A tyrosine near the N-terminus of the target, a probable chorismate pyruvate-lyase from Gammaproteobacteria, stands out in a site rich in arginine and proline. Two helices of a 73-residue, three-helix minibinder meet around it. Every structure and binding outcome here is computed, and none is measured.

Target: MFSGFRPLPCYRISHPERRVVRHPGSLTRLLRGFSRERFNVEVLAEGITRPQASEALALGMPPRQLAWIREVHLCGDGCPWVRARTVIPVQSLRGPALALKQLGNRPLGTALFGARPWQRRDFQCGTITAPNRQRAMLARRSRFRRGPCTLLVTECFLPQLWQDTRTLPMRSHPIHSDRIRPL

Starting binder: GLSEEEKEELDEERKFLPKEGRKVMKKLYELEEEYHENFEGDENATEIREELDELYEKMVKQMDKVEEAADKD

Computed backbone of the complex, before any changes:
């Protein structure tokens, strides 16, 4: 099991990786652009369970409330590049969020950044530690809102991503701080 | 700095985080905003980065305390 998300100031991330971690738009679209042959989503788990304490705090959830939780690999050219975890409080499973339970193997980003986009409320760089505490991996976390519904997306950047994209030019736009809170 | 409306919104959005943690988070939000507006890309802005590092360490400690308490429940 991976450790919980630990926030990290963005200036502690080296420039090449920082551009990917701070990508302001859809990570799904970015990763698809890195892919040579295909991009796909591999669903690892989904269902109703209790989120991590830090996730509940980030969402403003009561401490014992359940959430719908989905974990996937975002894969480029058959390789897992990002492990993504989506937490939707059960009280948010209504209206536009209800359709997110029906994604199957479709990317979450197409739903969040489509014609009726969800509002990104928070953005945070950080790390997640792999099992056995060997090496921390870069991660990011965003809270999204649409009307009364809120959800949390945490994306952990796996080592194979950096190896596979080492030679690609990477450009990103700065994130404007006046509309995105660091935590 | 954060407006009073932004502070109130943050208190509501993080209402289950203890008060000490919310205070650290508000200070962190304010300093991150100042860094982004005035110092981002400035290789010589070591003092504000050191202040941010300290606030991030405090925030991590607050998160660790919450996780430890949750494991005991």
């Amino acid at each position: 099991m991976f450790s919980g998300f630990r926030p990290l100031p963005c200036y502690r991330i080296s420039h090449p990786e920082r551009r990917v971690v701070r990508h302001p738009g859809s990570l799904t679209r970015l990763l698809r652009g890195f892919s040579r042959e295909r991009f796909n989503v591999e669903v690892l788990a989904e269902g109703i369970t209790r989120p991590q304490a830090s996730e509940a705090l980030a969402l403003g959830m009561p401490p014992r409330q359940l959430a719908w939780i989905r974990e996937v690999h975002l894969c480029g050219d058959g390789c897992p590049w990002v492990r993504a975890r989506t937490v939707i409080p059960v009280q948010s499973l209504r209206g536009p969020a209800l359709a997110l339970k029906q994604l199957g193997n479709r990317p979450l980003g197409t739903a969040l950044f489509g014609a009726r986009p969800w509002q990104r409320r928070d953005f945070q760089c950080g790390t997640i530690t792999a099992p056995n505490r060997q090496r921390a991996m870069l991660a990011r976390r965003s809270r999204f809102r649409r009307g009364p519904c809120t959800l949390l997306v945490t994306e952990c950047f796996l080592p194979q991503l950096w190896q596979d994209t080492r030679t690609l030019p990477m450009r990103s736009h700065p994130i404007h701080s006046d509309r995105i809170r660091p935590l | 700095g954060l407006s009073e409306e932004e502070k109130e919104e943050l208190d509501e959005e993080r209402k289950f985080l203890p008060k000490e943690g919310r205070k650290v988070m508000k200070k962190l939000y304010e300093l991150e905003e100042e860094y982004h507006e005035n110092f981002e890309g400035d290789e010589n802005a070591t003092e504000i980065r050191e202040e941010l590092d300290e606030l991030y360490e405090k925030m991590v400690k607050q998160m660790d305390k919450v996780e430890e308490a949750a494991d005991k429940d």

That tyrosine, target Y11, lies against binder Y35, R49, L52 and D53. Binder helix 1 presents glutamates to arginines on the target's strands, helix 2 meets the target's C-terminal tail, and helix 3 runs along its N-terminal loop. Each trial makes substitutions in the template, the best binder so far.

Trial 1 makes M25I and D53N. M25, in helix 2, rests on target L183, while D53, in helix 3, hydrogen-bonds to target Y11 and pairs with target R12. Predicted binding under these substitutions is severely impaired. The variant cannot be placed reliably, so there are no new contacts to read. Losing the charge at 53 or putting a β-branched residue in helix 2 could each be responsible.

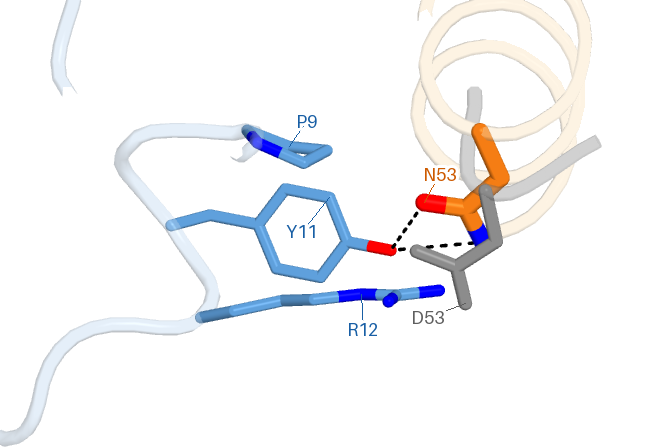
Binder D53N beside target P9, Y11 and R12, with the old side chain gray, the new one orange and target residues blue. The close-ups each come from a single predicted structure, whose polar contacts are dashed; a bond that most other predictions lack is treated as absent in the text.

Trial 2 makes E9D in helix 1, where E9 forms salt bridges with target R121 and R145. Relative to the template, E9D is predicted to be detrimental to binding. D9 finds no lasting partner, the binder shifts, and binder E13 and R14 lose target R143 and A58, respectively. In this template, a carboxylate held one methylene closer to the helix seems to fall short of the arginines.

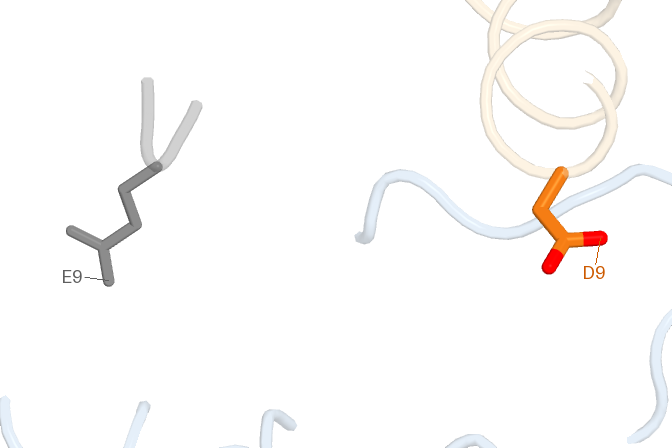
Binder E9D, with the old binder laid onto the new pose and no target residue near enough to draw.

Trial 3 combines R14K with D53E. R14, in helix 1, hydrogen-bonds to the backbone of target A58 and pairs with target D122; D53 holds target Y11 and R12. The direction of predicted binding is downward. K14 keeps the arginine's contacts. E53 keeps a hydrogen bond and the salt bridge but loses the packing and backbone hydrogen bond with target Y11, and the pose moves. The longer acid may hold the tyrosine too far off, though neither substitution is isolated.

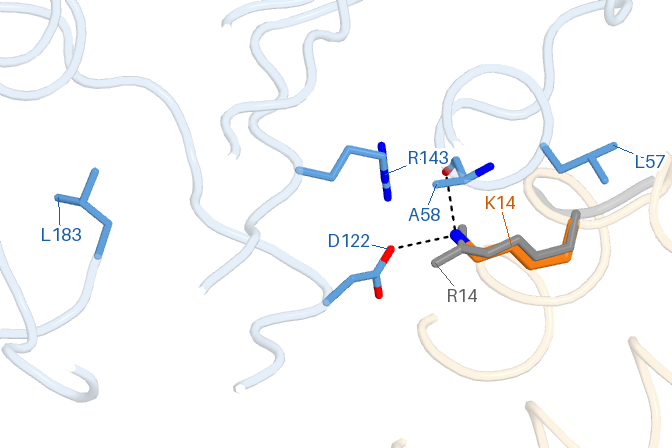
Binder R14K among target L57, A58, D122 and R143.

Trial 4 makes E32N in helix 2, where E32 leans on target P182. With E32N in place, the modelled binder appears to outbind the template. N32 lies against target L183, binder H36 reaches target R181, and binder R14 gains target L57, although salt bridges to target R121 and D122 lapse. A shorter, neutral amide may sit more comfortably by the end of the target chain. E32N is carried forward.

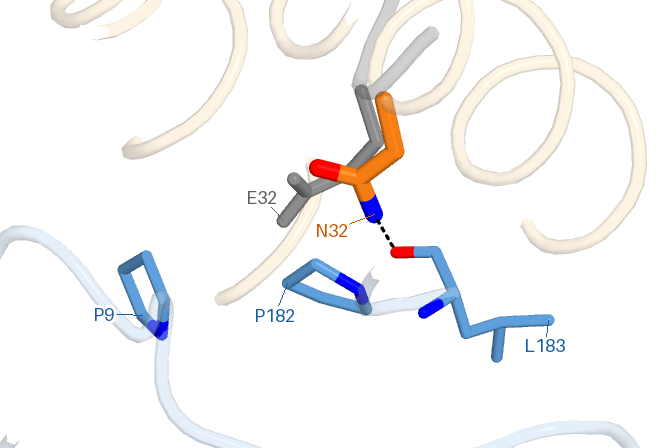
Binder E32N with target P9, P182 and L183.

Trial 5 pairs E13D with A70E. E13 now forms a salt bridge with target R143, and A70, late in helix 3, grazes target R50 and A53. Predicted affinity for the variant goes down. In a shifted pose, D13 lies against target P62 and P63, E70 hydrogen-bonds to the backbone of target A53, and binder Y29 and N32 leave target L183. New polar contacts elsewhere apparently do not repay the lost salt bridge and tail packing.

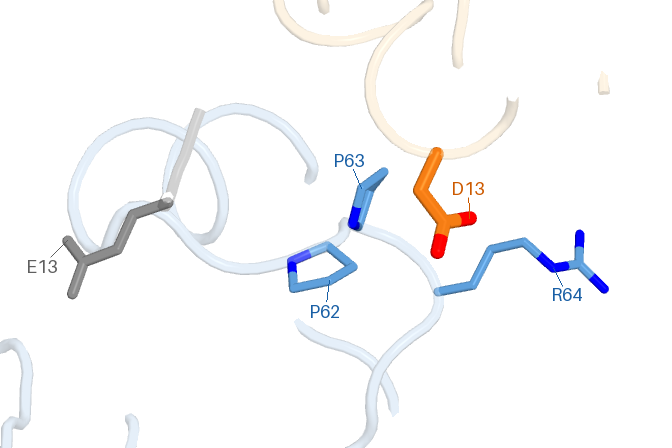
Binder E13D near target P62, P63 and R64, with the old binder laid onto the new pose.

Trial 6 makes E40W in the loop between helices 2 and 3, where E40 pairs with target R22. Computed binding under E40W is impaired. The indole spreads over target C10, Y11, R18 and R22, but the salt bridge is gone and binder H36 leaves target R181. This position probably benefits more from negative charge than from added surface.

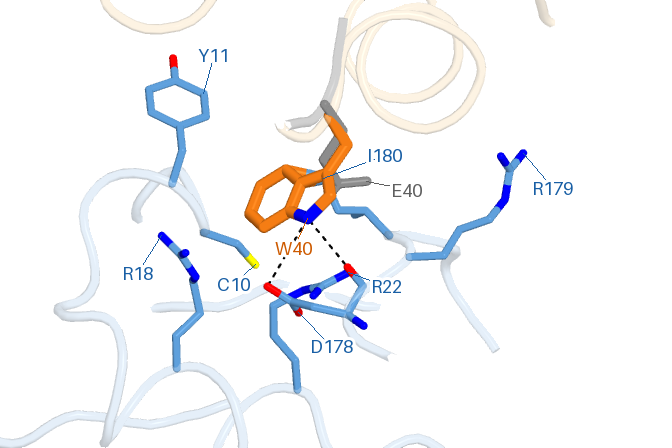
Binder E40W with target residues including C10, Y11, R18 and R22.

Trial 7 makes Y29I and V60W. Y29, in helix 2, covers target L183, and V60, in helix 3, sits on target R6 and P7. The pair is expected to be detrimental to binding relative to the template. I29 meets target D122 and Q124 instead, while W60 stays on target R6 and hydrogen-bonds to the backbone of target P7. The binder moves, and its R14 loses contacts with target L57 and A58. Either change in shape could be unseating it.

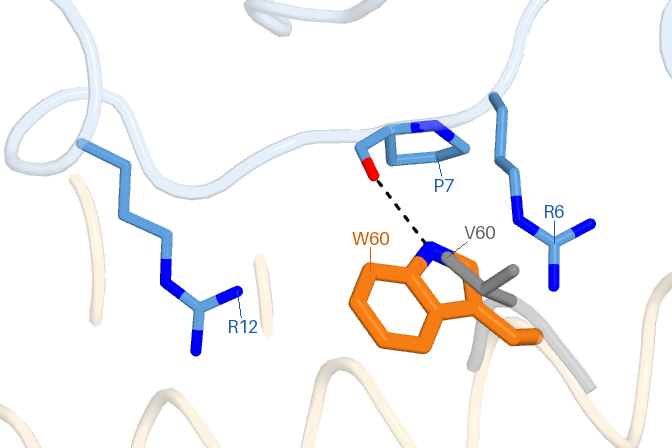
Binder V60W beside target R6, P7 and R12.

Trial 8 makes Y29H and D73R. Y29 rests on target L183, while the binder's terminal D73 has no regular partner. Predicted binding moves downward. H29 only brushes target D122, and R73 skims target P63 and R64. As with isoleucine, position 29 gives up the target's leucine, which suggests that the tyrosine ring matters, although both trials carry a second substitution.

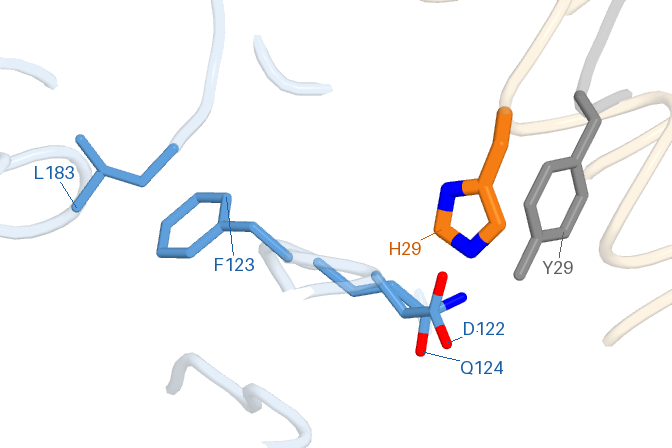
Binder Y29H with target D122, F123, Q124 and L183.

Trial 9 makes R14Q. R14 lies against target L57 and A58 and hydrogen-bonds to their backbone, close to the like charge of target R143. With R14Q in place, the binder is predicted to roughly match the template. Q14 makes only glancing contact, while binder E13 gains target R121 and binder V66 gains target L57. These gains and the relief of repulsion may offset the lost hydrogen bonds. The template keeps R14.

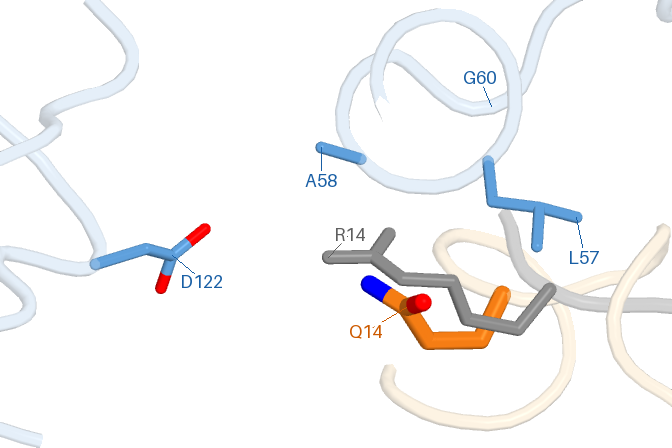
Binder R14Q near target L57, A58, G60 and D122.

Trial 10 combines E37N and D53P. E37, in helix 2, pairs with target R181, and D53 engages target Y11 and R12. Predicted affinity goes down sharply. N37 has no consistent contact, P53 meets only target P9, and the displaced binder loses packing on target L183. Proline has neither a carboxylate nor a backbone NH and tends to distort helices, so it is a plausible cause, but the lost charge at 37 may contribute.

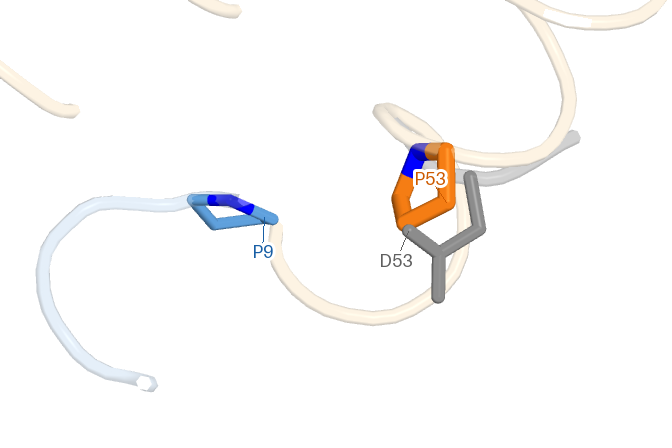
Binder D53P beside target P9, with the old binder laid onto the new pose.

Trial 11 makes V60Y, replacing the valine that sits on target R6 and P7. Modelled binding under V60Y is impaired. Y60 keeps both neighbours and adds a hydrogen bond to the backbone of target P7, yet the pose changes and binder Y29 and N32 come off target L183. Together with the tryptophan variant, this suggests that a large ring here levers the binder away from other contacts.

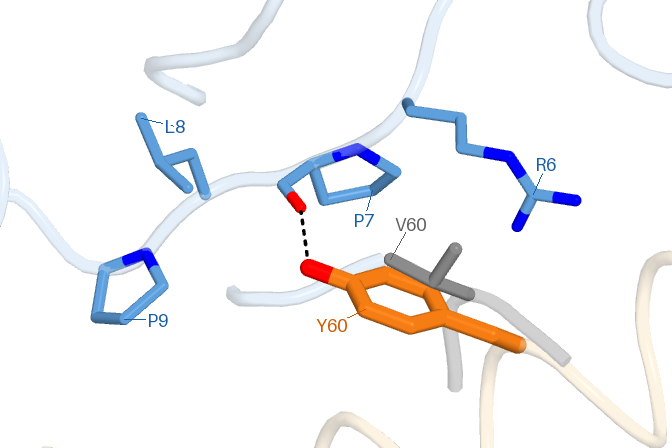
Binder V60Y against target R6, P7, L8 and P9.

Trial 12 makes E9D and E12V, both in helix 1. In this template E9 only grazes target R145, and E12 has no stable contact. Relative to the template, the pair is predicted to be strongly beneficial for binding. D9 forms salt bridges with target R121 and R143 and hydrogen-bonds to the backbone of target D122, despite their like charges. V12 nestles against target L59 and R143. Binder E5 gains target Q119 and R121, while binder R14 loses its hydrogen bonds to target L57 and A58.

E9D alone was unfavorable in trial 2, so the valine may seat the helix where a short acid can reach. However, E12V is not tested alone, and N32 was absent from that earlier variant. Both substitutions join the template.

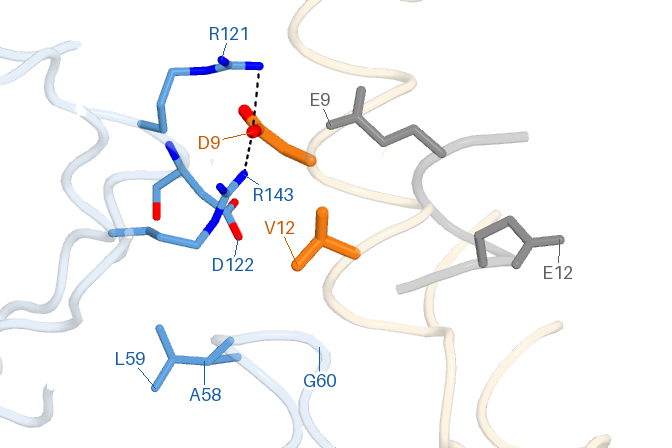
Binder E9D and E12V with target L59, R121, D122 and R143, the old binder laid onto the new pose.

Trial 13 makes E40M, at the loop glutamate paired with target R22. The direction of computed binding is steeply downward. M40 scarcely reaches that arginine, and in helix 1, binder E5 and E8 lose their links to target Q119 and R145. Methionine and tryptophan both remove the charge and both fare worse, which supports the inference that the salt bridge matters.

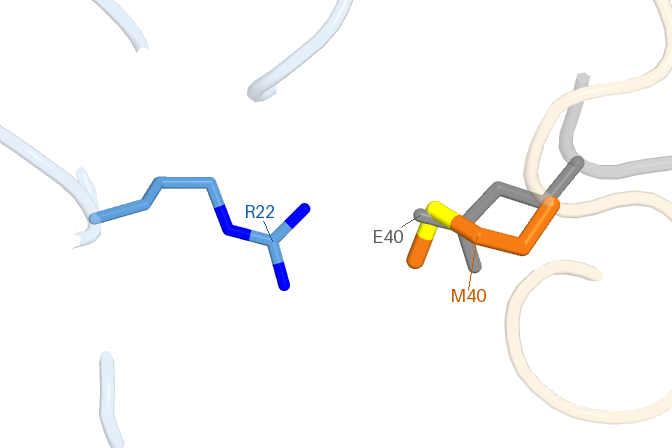
Binder E40M beside target R22.

Trial 14 makes Y29V and Y56W. Y29 covers target L183 and now hydrogen-bonds to target D122. Y56, in helix 3, lies along target P7, L8 and P9 and hydrogen-bonds to the backbone of target L183. With both in place, the modelled binder appears to underperform the template by a wide margin. V29 holds no steady contact, W56 keeps the packing without the hydrogen bond, and binder N32 and H36 lose packing on the target's tail. The tyrosines probably help secure that tail, though their shares cannot be separated.

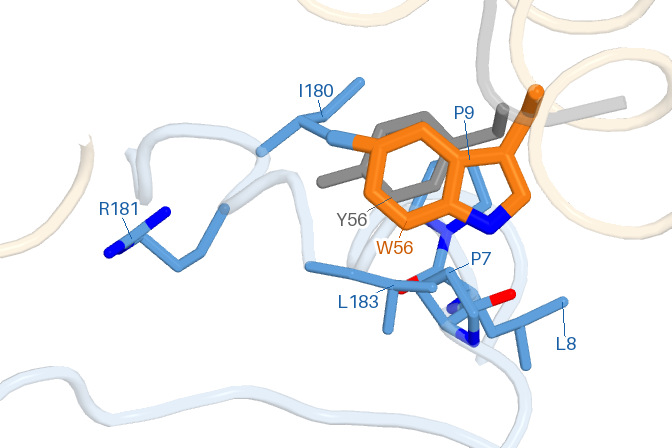
Binder Y56W with target residues including P7, L8, P9 and L183.

Trial 15 makes L17W and L28Y. L17, in the loop after helix 1, touches target L57, and L28, in helix 2, is at the fringe of target L183. Predicted affinity goes far down. W17 adds target A56 and P63 and a hydrogen bond to the backbone of target M61, while Y28 makes only faint contacts. The binder shifts, its E5 loses contacts with target Q119 and R121, and its V12 leaves target L59. Added bulk at either position may pry helix 1 loose.

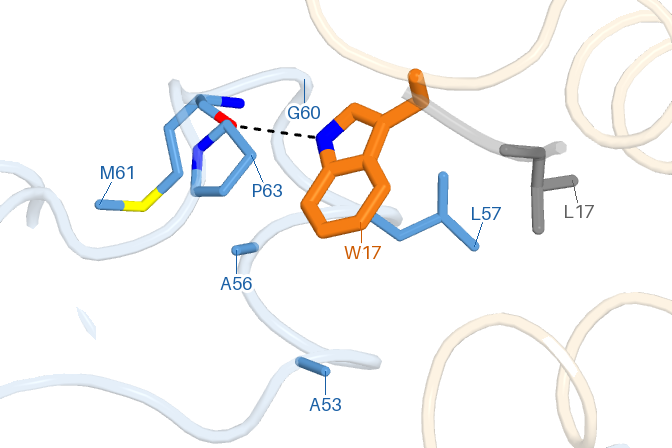
Binder L17W among target A56, L57, M61 and P63.

Trial 16 makes E13F and Y35H. E13 now hydrogen-bonds to target Q124 and pairs with target R141, near the like charge of target D122. Y35, in helix 2, rests against target Y11. Predicted binding under this pair is greatly impaired. No dependable model of the complex emerges, so contacts cannot explain the result.

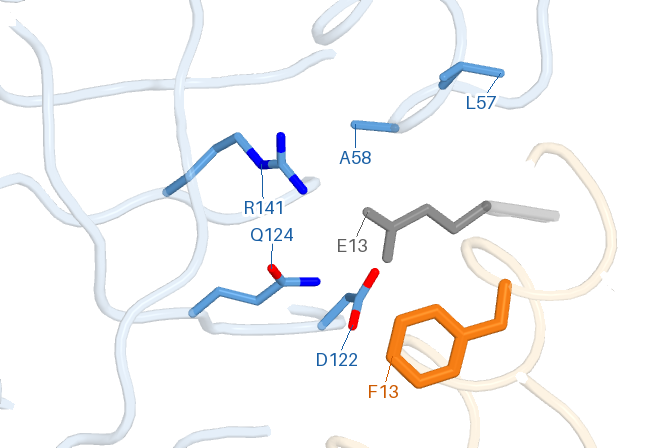
Binder E13F near target L57, A58, Q124 and R141, with the variant laid onto the template's pose.

Trial 17 makes E13F alone, replacing the same partner of target Q124 and R141. E13F is expected to be strongly detrimental to binding relative to the template. F13 turns to target L57 and A58, binder V12 loses target L59 and R143, and binder D9 no longer rests on target D122. This substitution suffices for a large predicted loss, probably because the ring abandons the polar contacts and disturbs its helix neighbours. The effect of Y35H remains unknown.

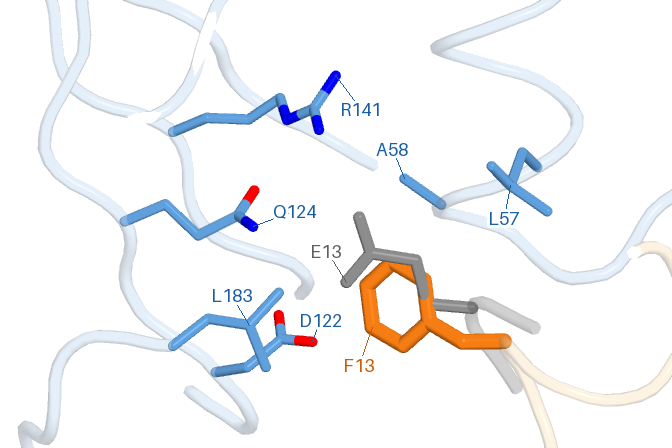
Binder E13F with target L57, A58, D122, Q124 and R141.

The best design overall comes from trial 12. It carries E9D, E12V and E32N, has a confidently modelled interface, and is predicted to bind far better than the start.

Final binder: GLSEEEKEDLDVERKFLPKEGRKVMKKLYELNEEYHENFEGDENATEIREELDELYEKMVKQMDKVEEAADKD

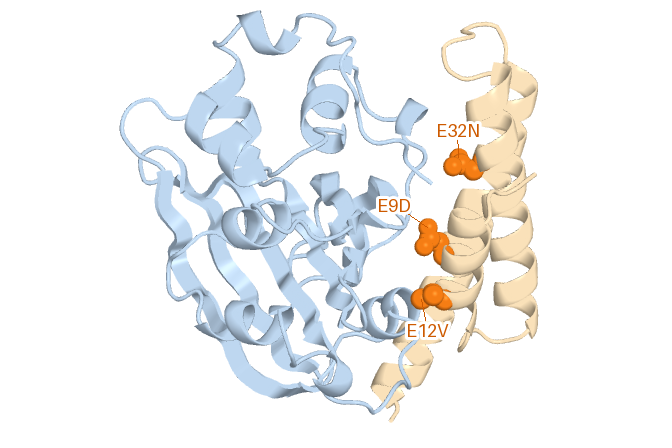
The whole final complex, with the target pale blue, the binder pale orange and the side chains that differ from the start as orange spheres.

Against the target's arginine-rich strands, the predictions favor an acidic helix 1 with a small hydrophobic foothold. Binder E5, E8, D9 and E13 engage the patch around target R121, R141, R143 and R145, while binder V12 sits on target L59. Aspartate at 9 is favored only in the design that also has V12 and N32. Binder position 40 does best with glutamate facing target R22, whereas position 14 tolerates glutamine in the template where it is tried.

At the target's tail, the predictions favor a small neutral amide at binder position 32. They also support keeping tyrosines at 29 and 56, and D53 against target Y11, though that evidence comes from paired substitutions. They disfavor removing the acid at 13 or 40 and placing large aromatics at 13, 40 or 60, or at 17 and 28 together. In these models, bulky rings often gain local contacts while costing the binder its hold elsewhere.